# Substitutions in an antibody Fv designed against a DUF2147 protein

The target is a DUF2147 domain-containing protein from Xanthocytophaga, possibly a single domain of it: MKAIRFFSFLFLSLCTVLSYTASAQTANGDAIIGIYQNQDGDRKMEVYKQDNQYFGKLIWLKTQDGKVRPGDVVLKNLSYSSNQWKGKVYAPARNTEFPATIVMPDDNTLQITAKAGFMSRSKDWKRVTSTN

The starting antibody Fv is: VH: EVQLVESGGGLIQPGGSLRLSCVVSGFIVSDYYMSWIRQAPGKGLEWVSVISDTGKINYADSVKGRFTISRDSSQNTLYLQMNSLRAEDTAVYYCARFNSGFDAWGQGTLVTVSS VL: DIQMTQSPSPLSASVGDRVTITCQASQDIIFFLNWYQQKPGKAPKLLIHDADVLEAGVPSRFSGSGSGTDFTFTISSLQPEDIATYYCQQWDELPITFGGGTKVEIK

Modelled complex:
Amino acid sequence: MKAIRFFSFLFLSLCTVLSYTASAQTANGDAIIGIYQNQDGDRKMEVYKQDNQYFGKLIWLKTQDGKVRPGDVVLKNLSYSSNQWKGKVYAPARNTEFPATIVMPDDNTLQITAKAGFMSRSKDWKRVTSTN
Amino acid sequence: EVQLVESGGGLIQPGGSLRLSCVVSGFIVSDYYMSWIRQAPGKGLEWVSVISDTGKINYADSVKGRFTISRDSSQNTLYLQMNSLRAEDTAVYYCARFNSGFDAWGQGTLVTVSS
Amino acid sequence: DIQMTQSPSPLSASVGDRVTITCQASQDIIFFLNWYQQKPGKAPKLLIHDADVLEAGVPSRFSGSGSGTDFTFTISSLQPEDIATYYCQQWDELPITFGGGTKVEIK
């Protein structure tokens, strides 16, 4: 009876500490993490965290033409500040990066704005629950 | 089929005003960057103005404060209001759609500014 | 403002010749460079966008290359219908600027 109480108390305390340290690192920055689909419905992207920055890789394409492939990292080095993520969009076909800003107008939408030449373009990606 | 048709050109005295129209079909005018480009007789191409798909506007310095670009999505029409016209504004004025290049152009409308 | 310098201007060549037109930007414009063909009394026609991407329906004898400040437009075998003025155009920054044009003539 006494050994069960001691062991349960230690287990509970350790779990609580690990949970809080993960939550305290990025109050709103981790909100971007997830799986998203573009407006045309022909691509899915996983947004993930690595080394305190955020990245996006393509995980599914409706049609594979060889120019862009699953596994391509197309969002790079995103840093969170002031309710937005700033970093780069990478175009594999041109091997070129463009400055980009991402905002989440709601919990399920990425609004990605990229600058190429004098133009800026914004695209919305919607959070999905399936990798297919 | 994509089409752009300019109108409103003509002969005007210096200091006068003209309004150019560009009626588009085959696409929605507010979905693209739309631009006015001009060409003086026997001369090269000169960019005049652009309006973005979000309504952001820019002008060439030579026309800033005198020309106003606008659009009306309900009429699918791009406009150029030209005020305080000068002899050096004499040109054929083209309406063009921009998408990584000016990939659609109207036929142009001639504006002649002369005494 | 980015200045675009085209050469040669004008250019005379024979049918079947390889024609090369160059365009130099006053600063690095990456690949934000387009080529247009204009025939007398007509609007310009986009042939090549982003330095080297051929527009749909444009004959394969037309090509472009280059990046940074130096760009090349080539007609591999000049045809009679290719008599026109050719313009380069940068779109890296506003104001959008065109080259002075290269008039291609048959000698």

Heavy and light chain residues carry the prefixes H: and L:, and target residues carry none. Numbering is sequential along each chain. All structures and effects on binding are a prediction model's estimates, presumably reasonable but not measured.

The starting site centers on target F118 and M119. H:Y33, H:F98 and L:W91 lie against both, while L:L94 and L:I96 add nonpolar contact with F118. Elsewhere, L:F31 rests against R94 and T96, and L:D52 forms a salt bridge with R94. Each candidate is built from and compared with the reference, the best design so far.

1. The first candidate combines L:F32L, L:D50E and L:D92S, one in each light-chain CDR. L:F32 lies against A116 and G117, while L:D50 and L:D92 hydrogen-bond through their backbones to R94 and F118, respectively. It is predicted to bind better and becomes the reference. L:E50 keeps the R94 bond and L:I30 reaches target F98, but L:L32 and L:S92 only graze the target, H:N99 loses its bond to R121, and L:W91 leaves G117. These contacts do not readily explain the gain, and no single substitution can be credited.

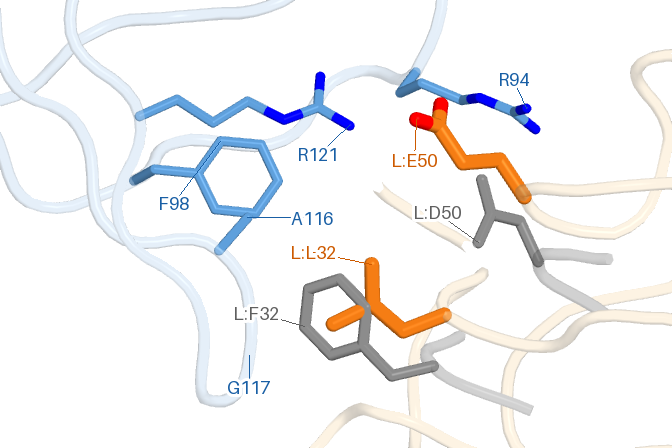
L:F32L and L:D50E near target R94, A116 and G117, with old side chains gray, new ones orange and target residues blue. Throughout, dashed lines are the polar contacts of just the one model drawn; some don't hold up in repeat predictions, and the text doesn't count them.

2. L:F31E, L:W91M and L:L94Y alter CDR-L1 and CDR-L3. L:F31 touches target R94, T96 and F98; L:W91 touches A116, F118 and M119; and L:L94 touches F118. By the model, this candidate is far less likely to bind. The tyrosine still meets F118, but the methionine gives up A116 and M119, and the glutamate only brushes R94 and T96. Losing broad aromatic surfaces is a plausible cause.

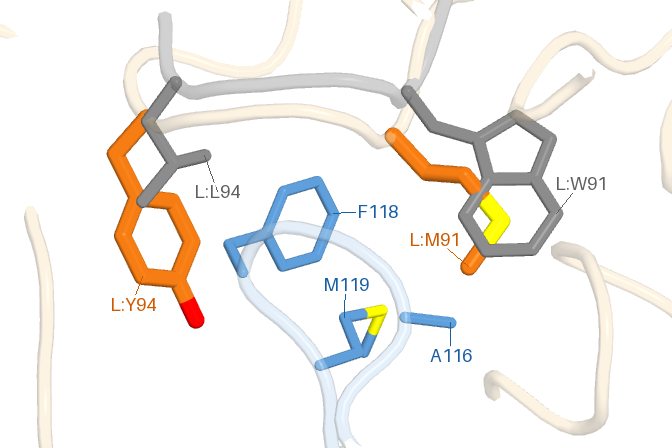
L:W91M and L:L94Y with target A116, F118 and M119.

3. H:S100P replaces a CDR-H3 serine in marginal contact with M119 and R121. The substitution is expected to help and is carried into the reference. Proline nestles against R5, F7 and M119, with a backbone hydrogen bond to R5, and L:E50 gains a bond to the S8 backbone. The ring probably supplies nonpolar surface and stiffens the loop where it meets the target's N-terminal segment.

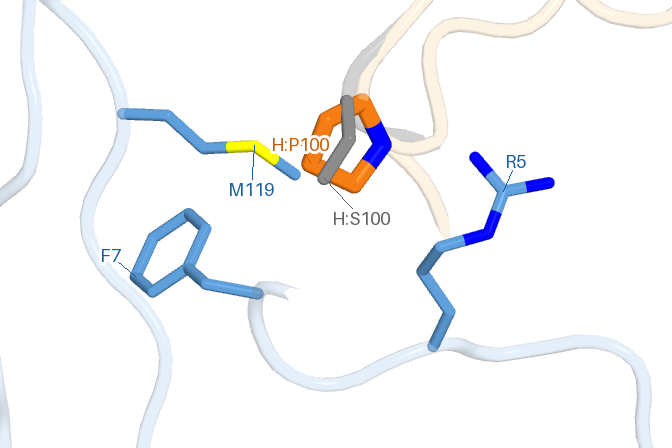
H:S100P with target R5, F7 and M119, the old binder superimposed on the new pose.

4. H:F98N removes a CDR-H3 ring that lies against F118 and M119. Predicted binding is about the same, and the reference stays. Asparagine keeps the M119 contact and makes a backbone hydrogen bond to R121, which may offset the loss of F118.

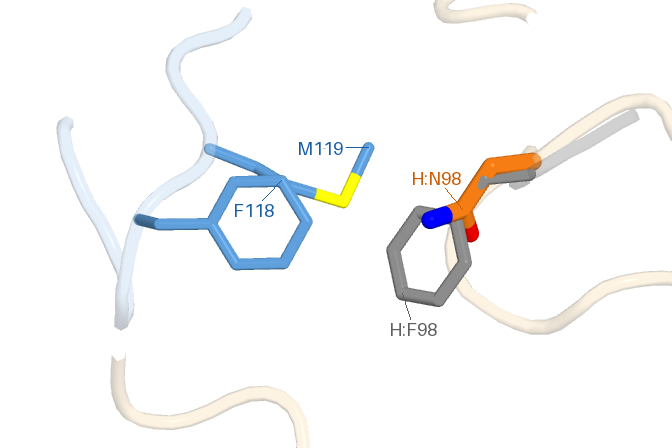
H:F98N beside target F118 and M119.

5. In CDR-H1, H:Y33R replaces a tyrosine that covers F118 and M119 and hydrogen-bonds to the S120 backbone. The candidate is far inferior by the score. Arginine still touches both hydrophobic residues but bonds to the F118 backbone instead. The pose shifts, separating H:Y32 from I4 and breaking the hydrogen bonds between H:N99 and R5. A flexible, charged side chain seems a poor substitute for the ring on this nonpolar patch.

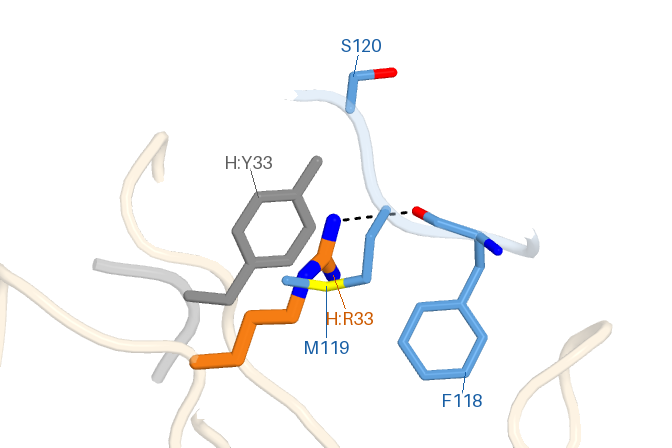
H:Y33R with target F118, M119 and S120.

6. H:F98Y is combined with L:V53I and L:E55V in CDR-L2. H:F98 contacts F118 and M119, L:V53 skims S8 and R94, and L:E55 forms a salt bridge with R5. Together the substitutions are expected to hurt. The tyrosine and isoleucine keep their predecessors' contacts, but valine cannot pair with R5. The pose also shifts, costing H:N99 its bonds to R5. A looser hold on that arginine may be responsible, though the added tyrosine hydroxyl could contribute.

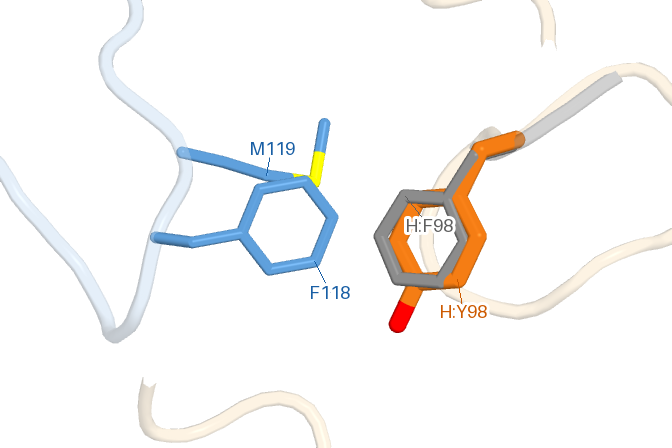
H:F98Y with target F118 and M119, the old binder superimposed on the new pose.

7. H:Y32H changes a CDR-H1 tyrosine that leans on I4 and hydrogen-bonds to its backbone. The candidate is roughly level by the score and is not adopted. Histidine makes no lasting contact with the target, which suggests that the tyrosine's interactions are dispensable.

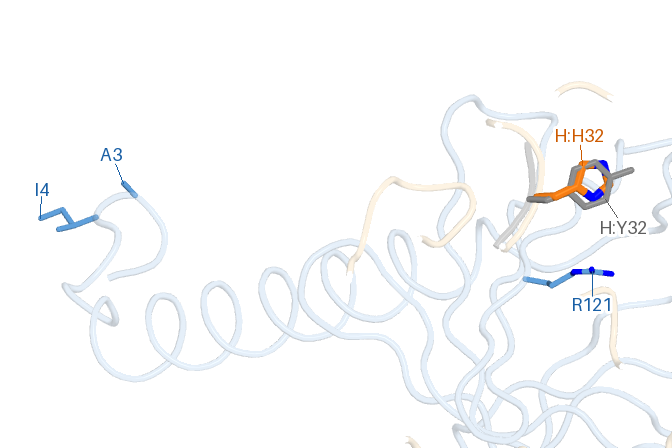
H:Y32H with target A3, I4 and R121.

8. This candidate carries H:R97W and H:N99D in CDR-H3, with L:I30M in CDR-L1. H:R97 has no stable target partner, H:N99 hydrogen-bonds to the backbones of A3 and R5, and L:I30 touches target F98. It is predicted to bind worse. Tryptophan reaches K2, methionine retains target F98, and aspartate loses the A3 bond but gains contact with I4 and a salt bridge to R121. The contacts, mostly kept or gained, leave the decline unexplained.

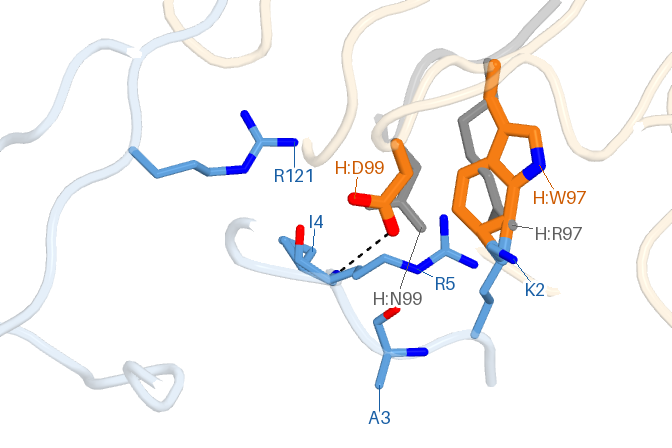
H:N99D and H:R97W with target K2, A3, I4, R5 and R121.

9. L:H49M replaces a framework histidine that sits against R5. By the model, binding is about as likely as before, so the reference is unchanged. Methionine does not engage the target consistently, implying that this particular R5 contact adds little.

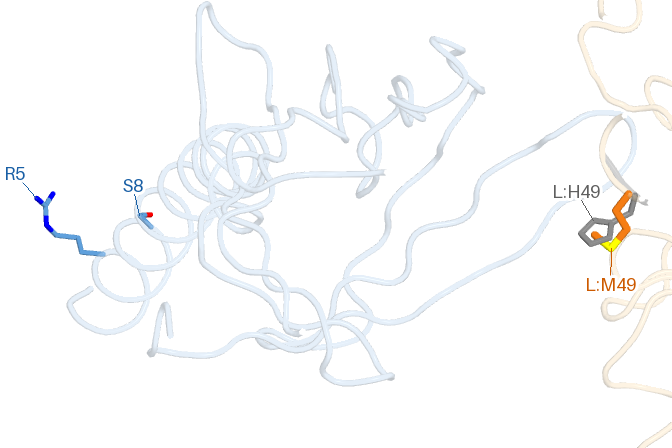
L:H49M with target R5 and S8.

10. L:L32I, L:E50Y and L:S92M revisit the positions changed in candidate 1. L:L32 lightly contacts F9, A116 and G117, and L:S92 brushes G117 and F118. L:E50 lies along S8 and F9 and hydrogen-bonds to S8 and R94. Predicted binding is far worse. L:M92 gains a backbone bond to F118, but L:Y50 retains only the backbone bond to R94, and H:N99 and H:P100 lose bonds to R5. Weaker engagement of the N-terminal segment is the likely reason, although the substitutions cannot be separated.

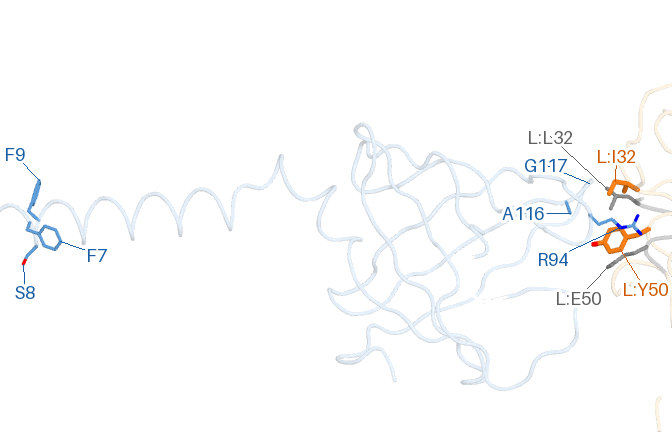
L:E50Y and L:L32I with target F7, S8, F9, R94, A116 and G117.

11. H:Y32W, H:F98Y and L:L32Y each enlarge a side chain. H:Y32 contacts I4, H:F98 contacts F118 and M119, and L:L32 grazes F9, A116 and G117. The combination is expected to hurt greatly. L:Y32 settles against target F98, A116 and G117, and H:Y98 keeps the old contacts. However, H:W32 is disengaged, H:P100 no longer rests against R5 and F7, and H:N99 loses a bond to R5. The added bulk may displace the N-terminal segment.

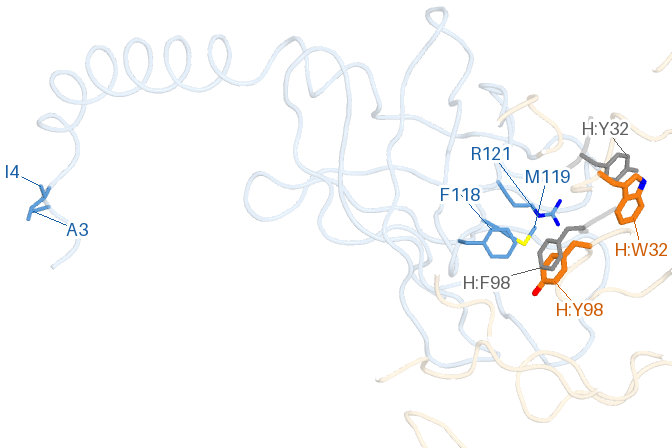
H:F98Y and H:Y32W with target A3, I4, F118, M119 and R121.

12. H:G26I adds a side chain to a CDR-H1 position that scarcely reaches M1. It is expected to make little difference and is not kept. Isoleucine does lie against M1, but contact with a probably mobile chain end may be worth little.

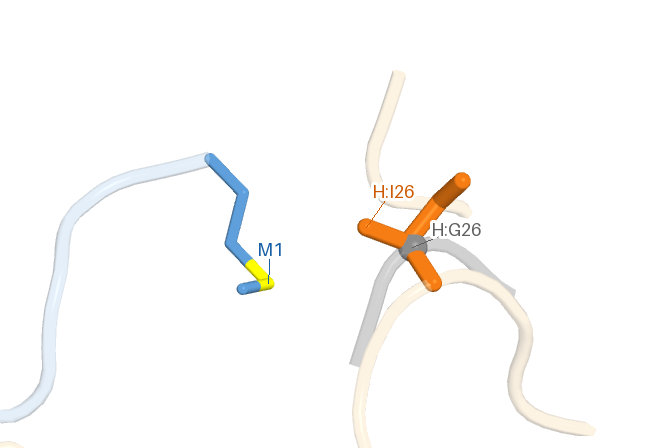
H:G26I beside target M1.

13. L:F31K replaces the CDR-L1 ring that contacts target F9, R94, T96 and F98. The model makes this candidate far less likely to bind. Lysine loses that packing and places a positive charge near R94, while L:I30 parts from target F98. Lost aromatic contact and charge repulsion probably outweigh the new salt bridges from H:D53 to R121 and from L:E50 to R94.

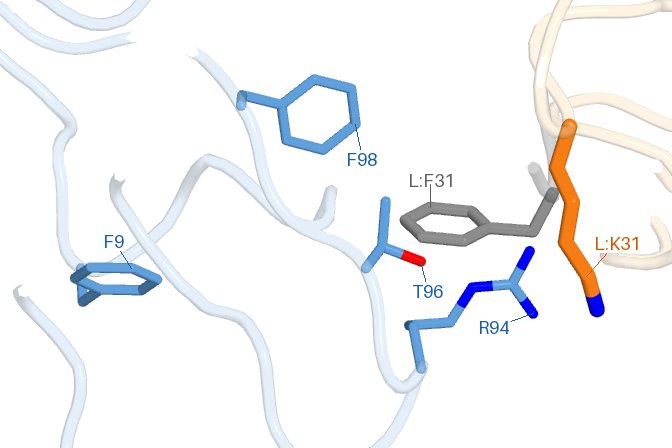
L:F31K with target F9, R94, T96 and F98.

14. H:Y33V and H:F98Y are joined by L:E93I in CDR-L3. Both heavy-chain residues contact F118 and M119, H:Y33 also bonds to S120, and L:E93 only skirts F118. By the score, the result is far inferior. Valine keeps just M119, isoleucine has no steady partner, and H:Y98 preserves its position's contacts. Removal of H:Y33 is the likeliest cause, consistent with candidate 5.

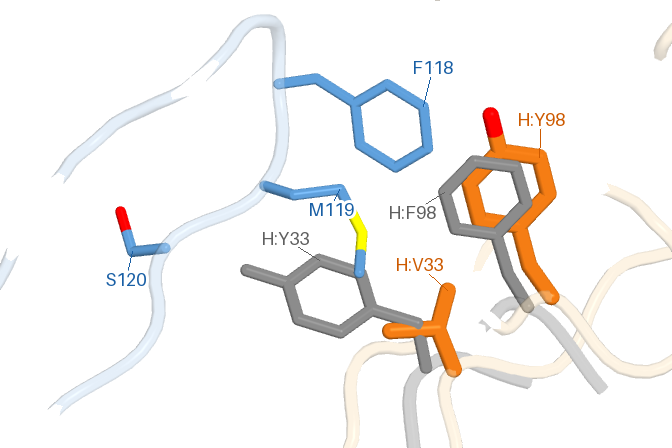
H:Y33V and H:F98Y with target F118, M119 and S120.

The best design is candidate 3, which carries L:F32L, L:D50E, L:D92S and H:S100P. It is predicted to bind far better than the starting Fv, with a confidently modelled interface.

Its sequence is: VH: EVQLVESGGGLIQPGGSLRLSCVVSGFIVSDYYMSWIRQAPGKGLEWVSVISDTGKINYADSVKGRFTISRDSSQNTLYLQMNSLRAEDTAVYYCARFNPGFDAWGQGTLVTVSS VL: DIQMTQSPSPLSASVGDRVTITCQASQDIIFLLNWYQQKPGKAPKLLIHEADVLEAGVPSRFSGSGSGTDFTFTISSLQPEDIATYYCQQWSELPITFGGGTKVEIK

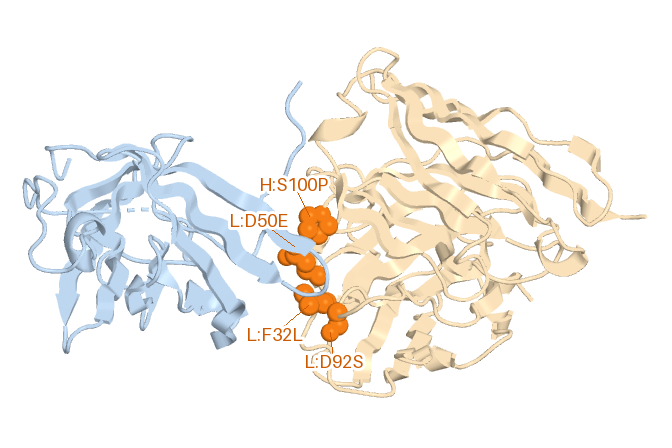
The final complex, with the target pale blue, the binder pale orange and side chains that differ from the start as orange spheres.

The predictions favor a binder that surrounds F118 and M119 with aromatic and aliphatic side chains while also holding the target's N-terminal segment. Single substitutions give the clearest support to three residues: tyrosine at H:33 against F118, M119 and S120; phenylalanine at L:31 against target F9, R94, T96 and F98; and proline at H:100 between R5, F7 and M119. Combined substitutions suggest, less firmly, keeping tryptophan at L:91 for F118, glutamate at L:50 for S8, glutamate at L:55 for R5, and asparagine at H:99 for the N-terminal backbone.

Histidine at H:32, asparagine at H:98, isoleucine at H:26 and methionine at L:49 are each tolerated without predicted gain. The predictions disfavor replacing the key rings with charged or smaller side chains, placing positive charge beside R94, and enlarging several interface residues at once. Candidates that gain a salt bridge while giving up hydrogen bonds to the N-terminal segment are consistently predicted to bind worse.